Scientist: The most distinctive residue at this site is a lysine in a glycine-rich loop of the target, adenylyl-sulfate kinase from Pentapetalae.

The target sequence is MILRDMQANPLQWTASPGLGVGLETTSSSPLPSFSQLSLGNLSGGTSVNSLKTRGLFLVKAMEGSRTASLNGHAGNADKNASLLSSVGNSTNILWHECSLNKNDRQKLLKQKGCVIWITGLSGSGKSTVACALGGGLYRRGKLSYILDGDNVRHGLNRDLSFKAEDRAENIRRIGEVAKLFADAGVICIASLISPYRRDRDACRAMLPAGDFIEVFMDVPLQVCEARDSKGLYKLARAGKIKGFTGIDDPYEPPLNCEIVLTHEGGVCASPCEMAEEVISYLEDKGFLEA

The starting minibinder is KFTPEEIEEAMDEIEALRELIEEAEEESDDSEDYEDFLELLEELEDAFYDPDSDLDFDDFQDAFWYLLYYILRADGDDDFFFF

Modelled complex:
């Protein structure tokens, strides 16, 4: 179980002194198992935090035993002089602008930043399309980034539960992060169920017109249920999982999205074909050149 | 401590997690990894029944959703990502 080749920084999970468990470090136990991590705190809120830490540790350990990683390097580019600007109102507030702006970053990267927001039901193929899209952009020499829920839920969003209010706040914060990536000139890929139009539309409103590209996985509930390889829909139908989107919680399809990826009568495009449709849209709109 | 509706919901949720872990274990080449998830589930179940535990129902729901997420992530299902 305990691994040497964790993909992430291993000190964050196994040697954290923040667990307040000097007892564990003084223990001569030959296995500092994940089950002992929960004994460092007796409160219910701390029990949840211990479970989060131990669950993430198990996922990383299992991923580390089955996966490999790659690294890359970037080149340099020329830059242009900046212009100081003023933004006046009744108070005459003077703005300080950095010498490098979004246009300069985009010229360096030879692309334009945007947000690709993939929405749809569980089992609709969101994550598979996101990965294929990232790969397709990488092969074209374009910088993209897929927002990873583990990094967000264990960092920026570590204070959020899965309650409805916190699910909405999670989406809002991911929108804010995606906005920053787009301003950096990166093609940011966010893949979430994001069931409510109001939450997706609020994220859309954070970006300039045309820079938020909503991709709807138009896969009917019946098809997602038939795919149910893990039995989640079965458990939701039995009432054993409450608040499951599409069963006892609503999903609101986009009304005016940029891209609809459709399941067509059992003959569906591959994830690579769907990703190429998104890339073709980016080409047509000029995002792959700056 | 908990309402009858909360108790019924919690018991259904514990059963759902157990079923998911056992299904994933049967499909795995290395079933020992999933025994650790069963330990986490048993600790959650024990905390639910422990009168000295500070666990309230909101904390239980949080633990349920996080454990569900980690089980699915370990099994390679990324499509259930964050709502």
């Amino acid at each position: 179980m305990i691994l040497r080749d964790m993909q992430a920084n291993p000190l964050q999970w196994t040697a954290s002194p923040g667990l307040g468990v000097g007892l564990e470090t003084t223990s001569s136990s030959p296995l500092p198992s994940f089950s002992q991590l929960s004994l460092g705190n007796l409160s219910g809120g701390t029990s949840v935090n211990s479970l989060k830490t131990r669950g993430l540790f198990l996922v990383k350990a299992m991923e580390g035993s089955r996966t490999a990683s790659l690294n890359g390097h970037a080149g340099n580019a020329d830059k242009n002089a900046s212009l100081l600007s003023s933004v006046g109102n009744s108070t005459n507030i003077l703005w300080h602008e950095c010498s490098l702006n979004k246009n300069d970053r985009q010229k360096l990267l030879k692309q334009k930043g945007c947000v690709i927001w993939i929405t749809g039901l569980s089992g609709s193929g969101k994550s598979t399309v996101a990965c294929a899209l990232g790969g397709g952009l990488y092969r074209r020499g374009k910088l993209s980034y897929i927002l990873d829920g583990d990094n967000v839920r264990h960092g920026l969003n570590r204070d959020l539960s899965f309650k409805a209010e916190d699910r909405a706040e999670n989406i809002r914060r991911i929108g804010e992060v995606a906005k920053l990536f787009a301003d950096a000139g990166v093609i940011c890929i966010a893949s979430l169920i994001s069931p409510y139009r109001r939450d997706r539309d609020a994220c859309r409103a954070m970006l300039p017109a045309g820079d938020f590209i909503e991709v709807f996985m138009d896969v009917p509930l019946q098809v997602c249920e038939a795919r149910d390889s893990k039995g989640l829909y079965k458990l939701a139908r039995a009432g054993k999982i409450k608040g499951f989107t599409g069963i006892d919680d609503p999903y609101e399809p986009p009304l005016n999205c940029e891209i609809v990826l459709t399941h067509e009568g059992g003959v569906c495009a591959s994830p690579c074909e769907m990703a190429e449709e998104v890339i073709s849209y980016l080409e047509d709109k000029g995002f792959l050149e700056a | 401590k908990f309402t009858p509706e909360e108790i019924e919901e919690a018991m259904d949720e514990i059963e759902a997690l157990r079923e998911l872990i056992e299904e994933a274990e049967e499909e795995s080449d290395d079933s020992e990894d999933y025994e650790d998830f069963l330990e986490l589930l048993e600790e959650l179940e024990d905390a639910f029944y422990d009168p000295d535990s500070d666990l309230d129902f909101d904390d239980f729901q949080d633990a349920f959703w996080y454990l569900l997420y980690y089980i699915l992530r370990a099994d390679g299902d990324d499509d259930f990502f964050f709502f």

Colleague: That lysine, Lys126, pairs with Asp79 in the tail that follows the binder's three helices. Every structure and every gain, loss or tie here is a computational estimate, not a measurement.

Scientist: Each candidate is compared with the parent sequence, the best so far. What is the verdict on Phe83Lys: tighter, looser or the same predicted binding?

Colleague: Looser, by prediction. The binder's terminal ring rests against target Phe162 and Arg167. Lysine reaches the backbone of target Gly243, but lost packing and a positive charge beside Arg167 probably outweigh that hydrogen bond.

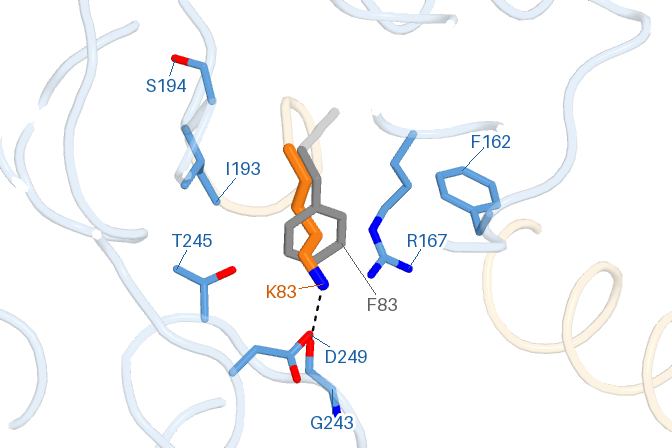
Phe83Lys near target Phe162, Arg167 and Gly243, with the old side chain gray, the new orange and target residues blue. Throughout, dashed lines are the polar contacts of just the one model drawn; only those that persist from model to model count as bonds in the text.

Scientist: Quick sanity check on Ala16Gly/Phe37Leu: gain, loss or wash?

Colleague: A predicted wash. In the first helix, glycine gives up most of alanine's contact with target Leu235 and Lys240. In the second, leucine keeps target Leu58 but loses Met62. Trimming both seems tolerable, though the parent stays.

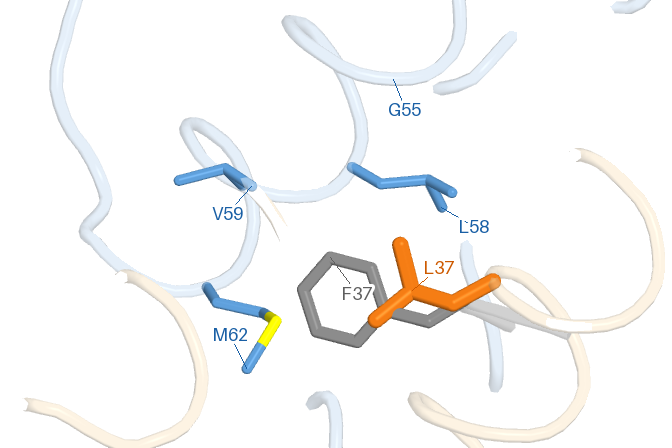
Phe37Leu beside target Leu58 and Met62.

Scientist: Is Asp12Leu expected to bind less well than the parent?

Colleague: No, better binding is predicted. Both side chains lie against target Lys240 from the first helix. Leucine may suit the lysine's hydrocarbon stem better, but the pose also shifts, so the cause is uncertain. This becomes the parent.

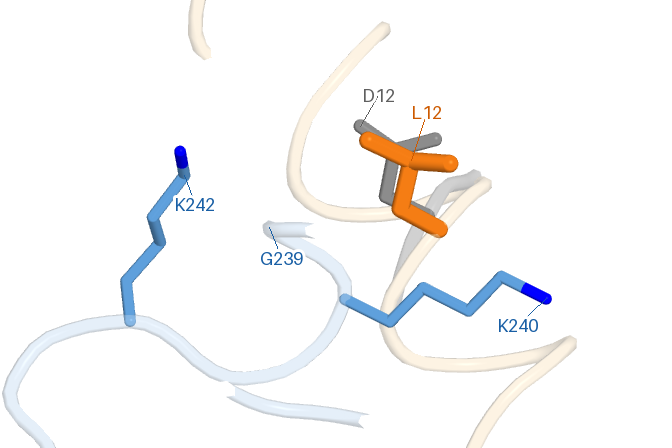
Asp12Leu beside target Lys240.

Scientist: True or false: Glu13Asn/Ala24Ser would cost some predicted binding.

Colleague: False; it gains predicted binding, and both carry forward. In the first helix, Glu13 only grazes target Lys240 and Lys242, whereas asparagine's amide hydrogen-bonds to the Lys240 backbone. Position 24 has no lasting contact either way. The new bond may help, but the substitutions come together and the binder repositions.

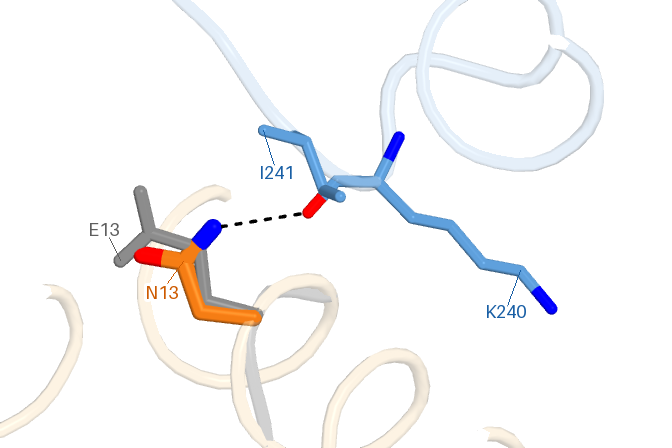
Glu13Asn near target Lys240 and Ile241, with the old binder laid onto the new pose.

Scientist: Your verdict on Glu45Asp/Tyr70His?

Colleague: Looser in the prediction. Tyr70, in the binder's third helix, hydrogen-bonds to the target's Lys52 backbone and nestles among Gly55, Leu56, Val59 and His154. The smaller histidine merely brushes His154, and the pose moves. Position 45 stays clear of the target, making the lost tyrosine the likelier cause.

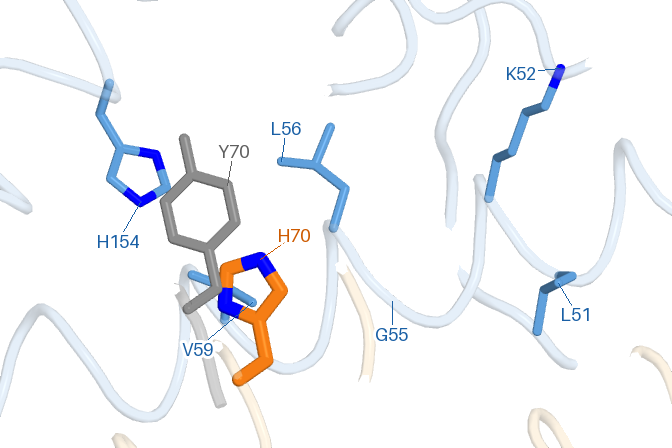
Tyr70His among target Lys52, Leu56, Val59 and His154.

Scientist: Is Asp75Ala/Phe81Arg a gain, loss or wash?

Colleague: A computed loss. Alanine removes the third helix's salt bridge to target Lys230. In the tail, arginine trades packing against target Leu232 and Phe244 for salt bridges with Asp148 and Asp150. Binder Asp79 also loses its bridge to Lys126, so the new charge pairs apparently fail to compensate.

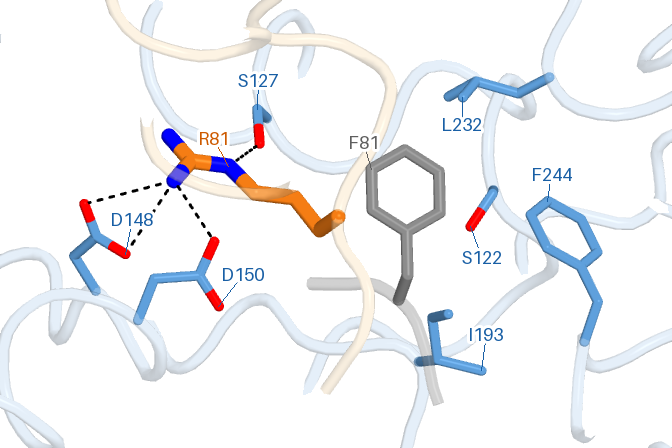
Phe81Arg with target Asp148, Asp150, Leu232 and Phe244.

Scientist: Is Glu39Arg/Arg73Leu predicted to bind less well than the parent?

Colleague: Yes, the predicted binding is weaker. The third helix's Arg73 touches target Val59 and pairs with Asp150; leucine cannot make that salt bridge and scarcely reaches His154. Position 39, in the second helix, is marginal either way. Losing Arg73 plausibly matters more, although contacts with target Met62 and Arg54 also disappear.

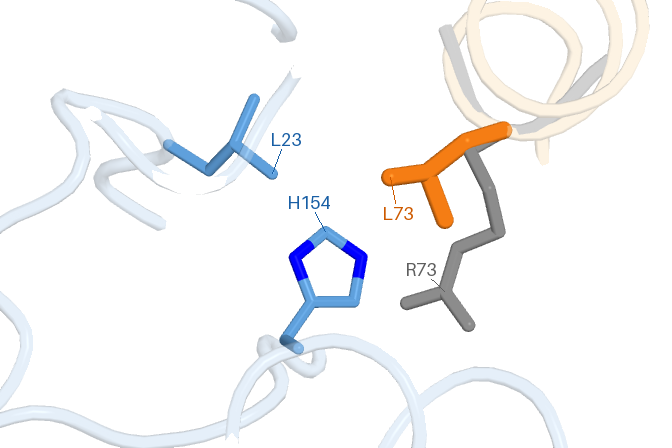
Arg73Leu near target His154, with the old binder laid onto the new pose.

Scientist: True or false: Tyr69Arg would cost some computed binding.

Colleague: True, predicted binding drops. This third-helix tyrosine lies against target His154 and Phe162. Arginine gives up both for a salt bridge with Asp150, which suggests a ring suits this spot better than a charge.

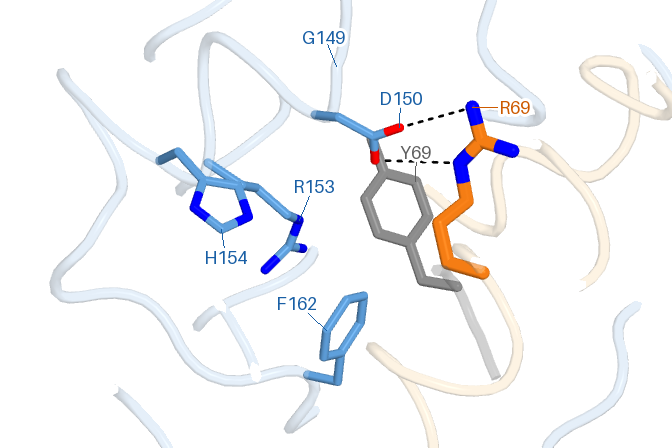
Tyr69Arg among target Asp150, His154 and Phe162.

Scientist: Tighter, looser or the same for Glu43Met/Ala74Pro?

Colleague: Far looser, by prediction, with no reliable placement of the binder. In the parent, Glu43 pairs with target Arg54 and Ala74 touches target Met62. Methionine removes the charge and proline could distort the third helix, but their effects cannot be separated.

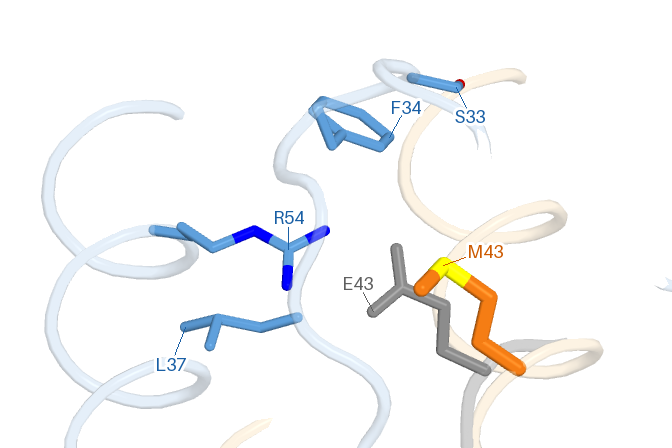
Glu43Met near target Phe34 and Arg54, with the variant laid onto the earlier pose.

Scientist: Gain, loss or wash for Glu23Lys/Phe82Pro?

Colleague: A predicted gain, giving a new parent. In the first helix, lysine settles against target Lys230, which glutamate hardly reaches. Proline keeps the tail's contact with target Phe244, and its backbone adds a hydrogen bond to Thr245. It may stiffen the tail usefully, but the pose shifts and neither substitution earns sole credit.

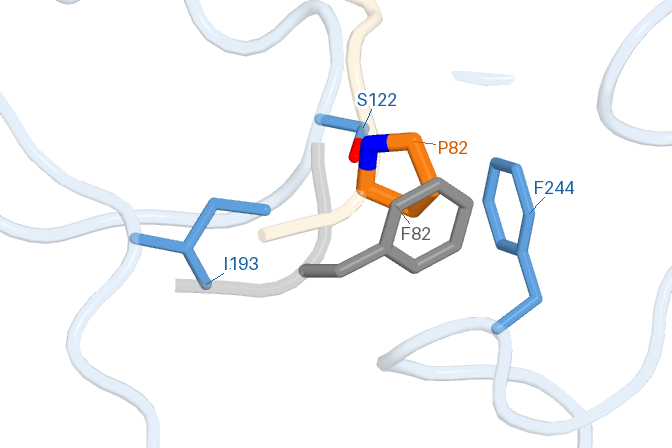
Phe82Pro near target Phe244, with the old binder laid onto the new pose.

Scientist: Is Ala63Leu/Tyr69Arg expected to bind less well?

Colleague: Yes, it is predicted to bind less well. Leucine loses alanine's faint third-helix contacts with target Val48 and Leu51. Arginine swaps tyrosine's current packing against target Asp150 for a hydrogen bond to His154, in a different pose. That fits the earlier result for Arg69, though leucine may contribute.

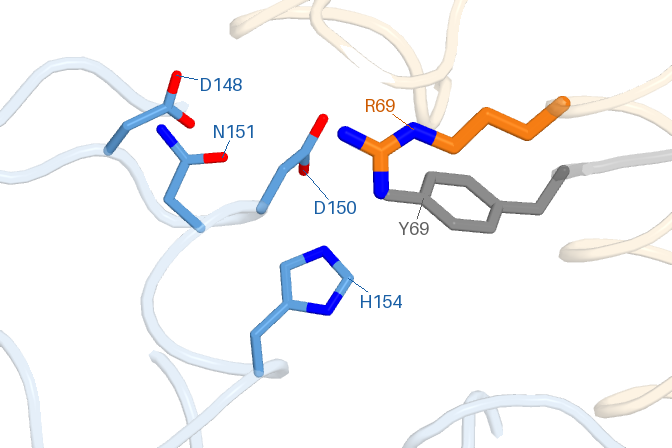
Tyr69Arg near target Asp150 and His154.

Scientist: True or false: Tyr66Glu/Leu67Gln would cost some modelled binding.

Colleague: False; predicted binding is retained, and so is the parent. Binder Tyr66 lies against target Lys52, Arg153 and Phe162, and glutamate keeps little of that. Position 67 makes no sustained contact. A new salt bridge from binder Asp77 to target Lys230 may offset the loss.

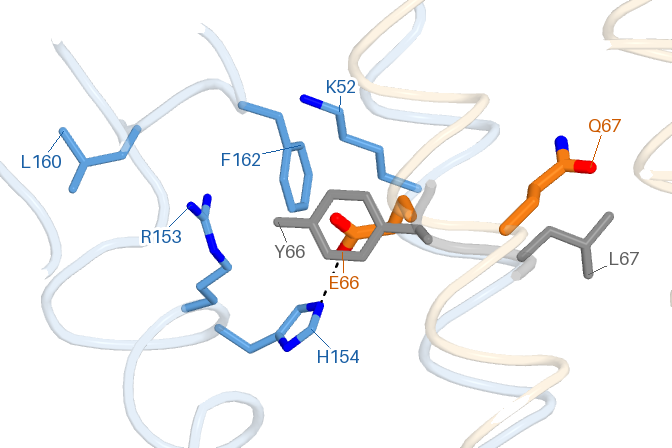
Tyr66Glu/Leu67Gln near target Lys52, Arg153 and Phe162.

Scientist: And the verdict on Glu9Asp/Glu25Ile?

Colleague: The same, by prediction, so neither is kept. In the first helix, aspartate preserves glutamate's contact with target Lys242 and adds a salt bridge, while position 25 stays off the interface. Competition from water may limit that bridge's value.

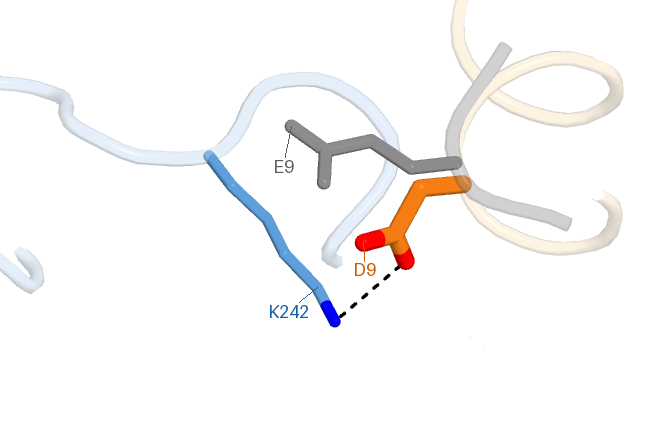
Glu9Asp beside target Lys242.

Scientist: Quick check on Ser28His/Asp78Ser: gain, loss or wash?

Colleague: A computed wash, leaving the parent unchanged. Histidine, in a binder loop, skims target Lys230 where serine has no regular partner. The tail's new serine removes a negative charge near target Asp148 but forms no lasting contact.

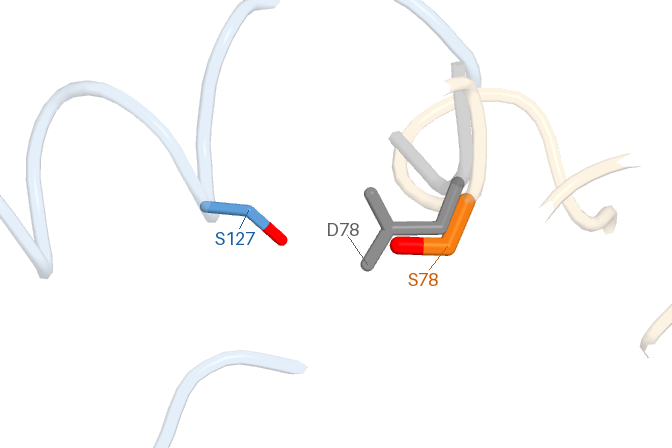
Asp78Ser near target Ser127.

Scientist: Which design is best overall, and what does this target want?

Colleague: The best carries Asp12Leu/Glu13Asn/Glu23Lys/Ala24Ser/Phe82Pro, with a confidently modelled interface and far better predicted binding than the start.

Its sequence is KFTPEEIEEAMLNIEALRELIEKSEEESDDSEDYEDFLELLEELEDAFYDPDSDLDFDDFQDAFWYLLYYILRADGDDDFFPF

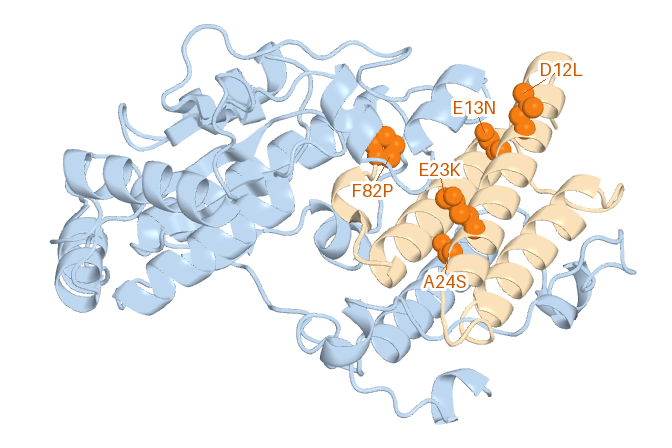
The final complex, with the target pale blue, the binder pale orange and changed side chains as orange spheres.

Colleague: The predictions favor leucine at binder position 12 against target Lys240, with Asn13/Ser24 and Lys23/Pro82 supported as pairs. They favor rings at binder positions 69 and 83, near target Asp150 and Phe162 respectively, and probably Tyr70, Phe81 and a positive Arg73 facing the target's acids. Binder Glu43, Asp75 and Asp79 supply negative partners for target Arg54, Lys230 and Lys126, though none is tested alone. The predictions argue against replacing rings at 69, 81 or 83 with positive charges, and probably against proline at 74.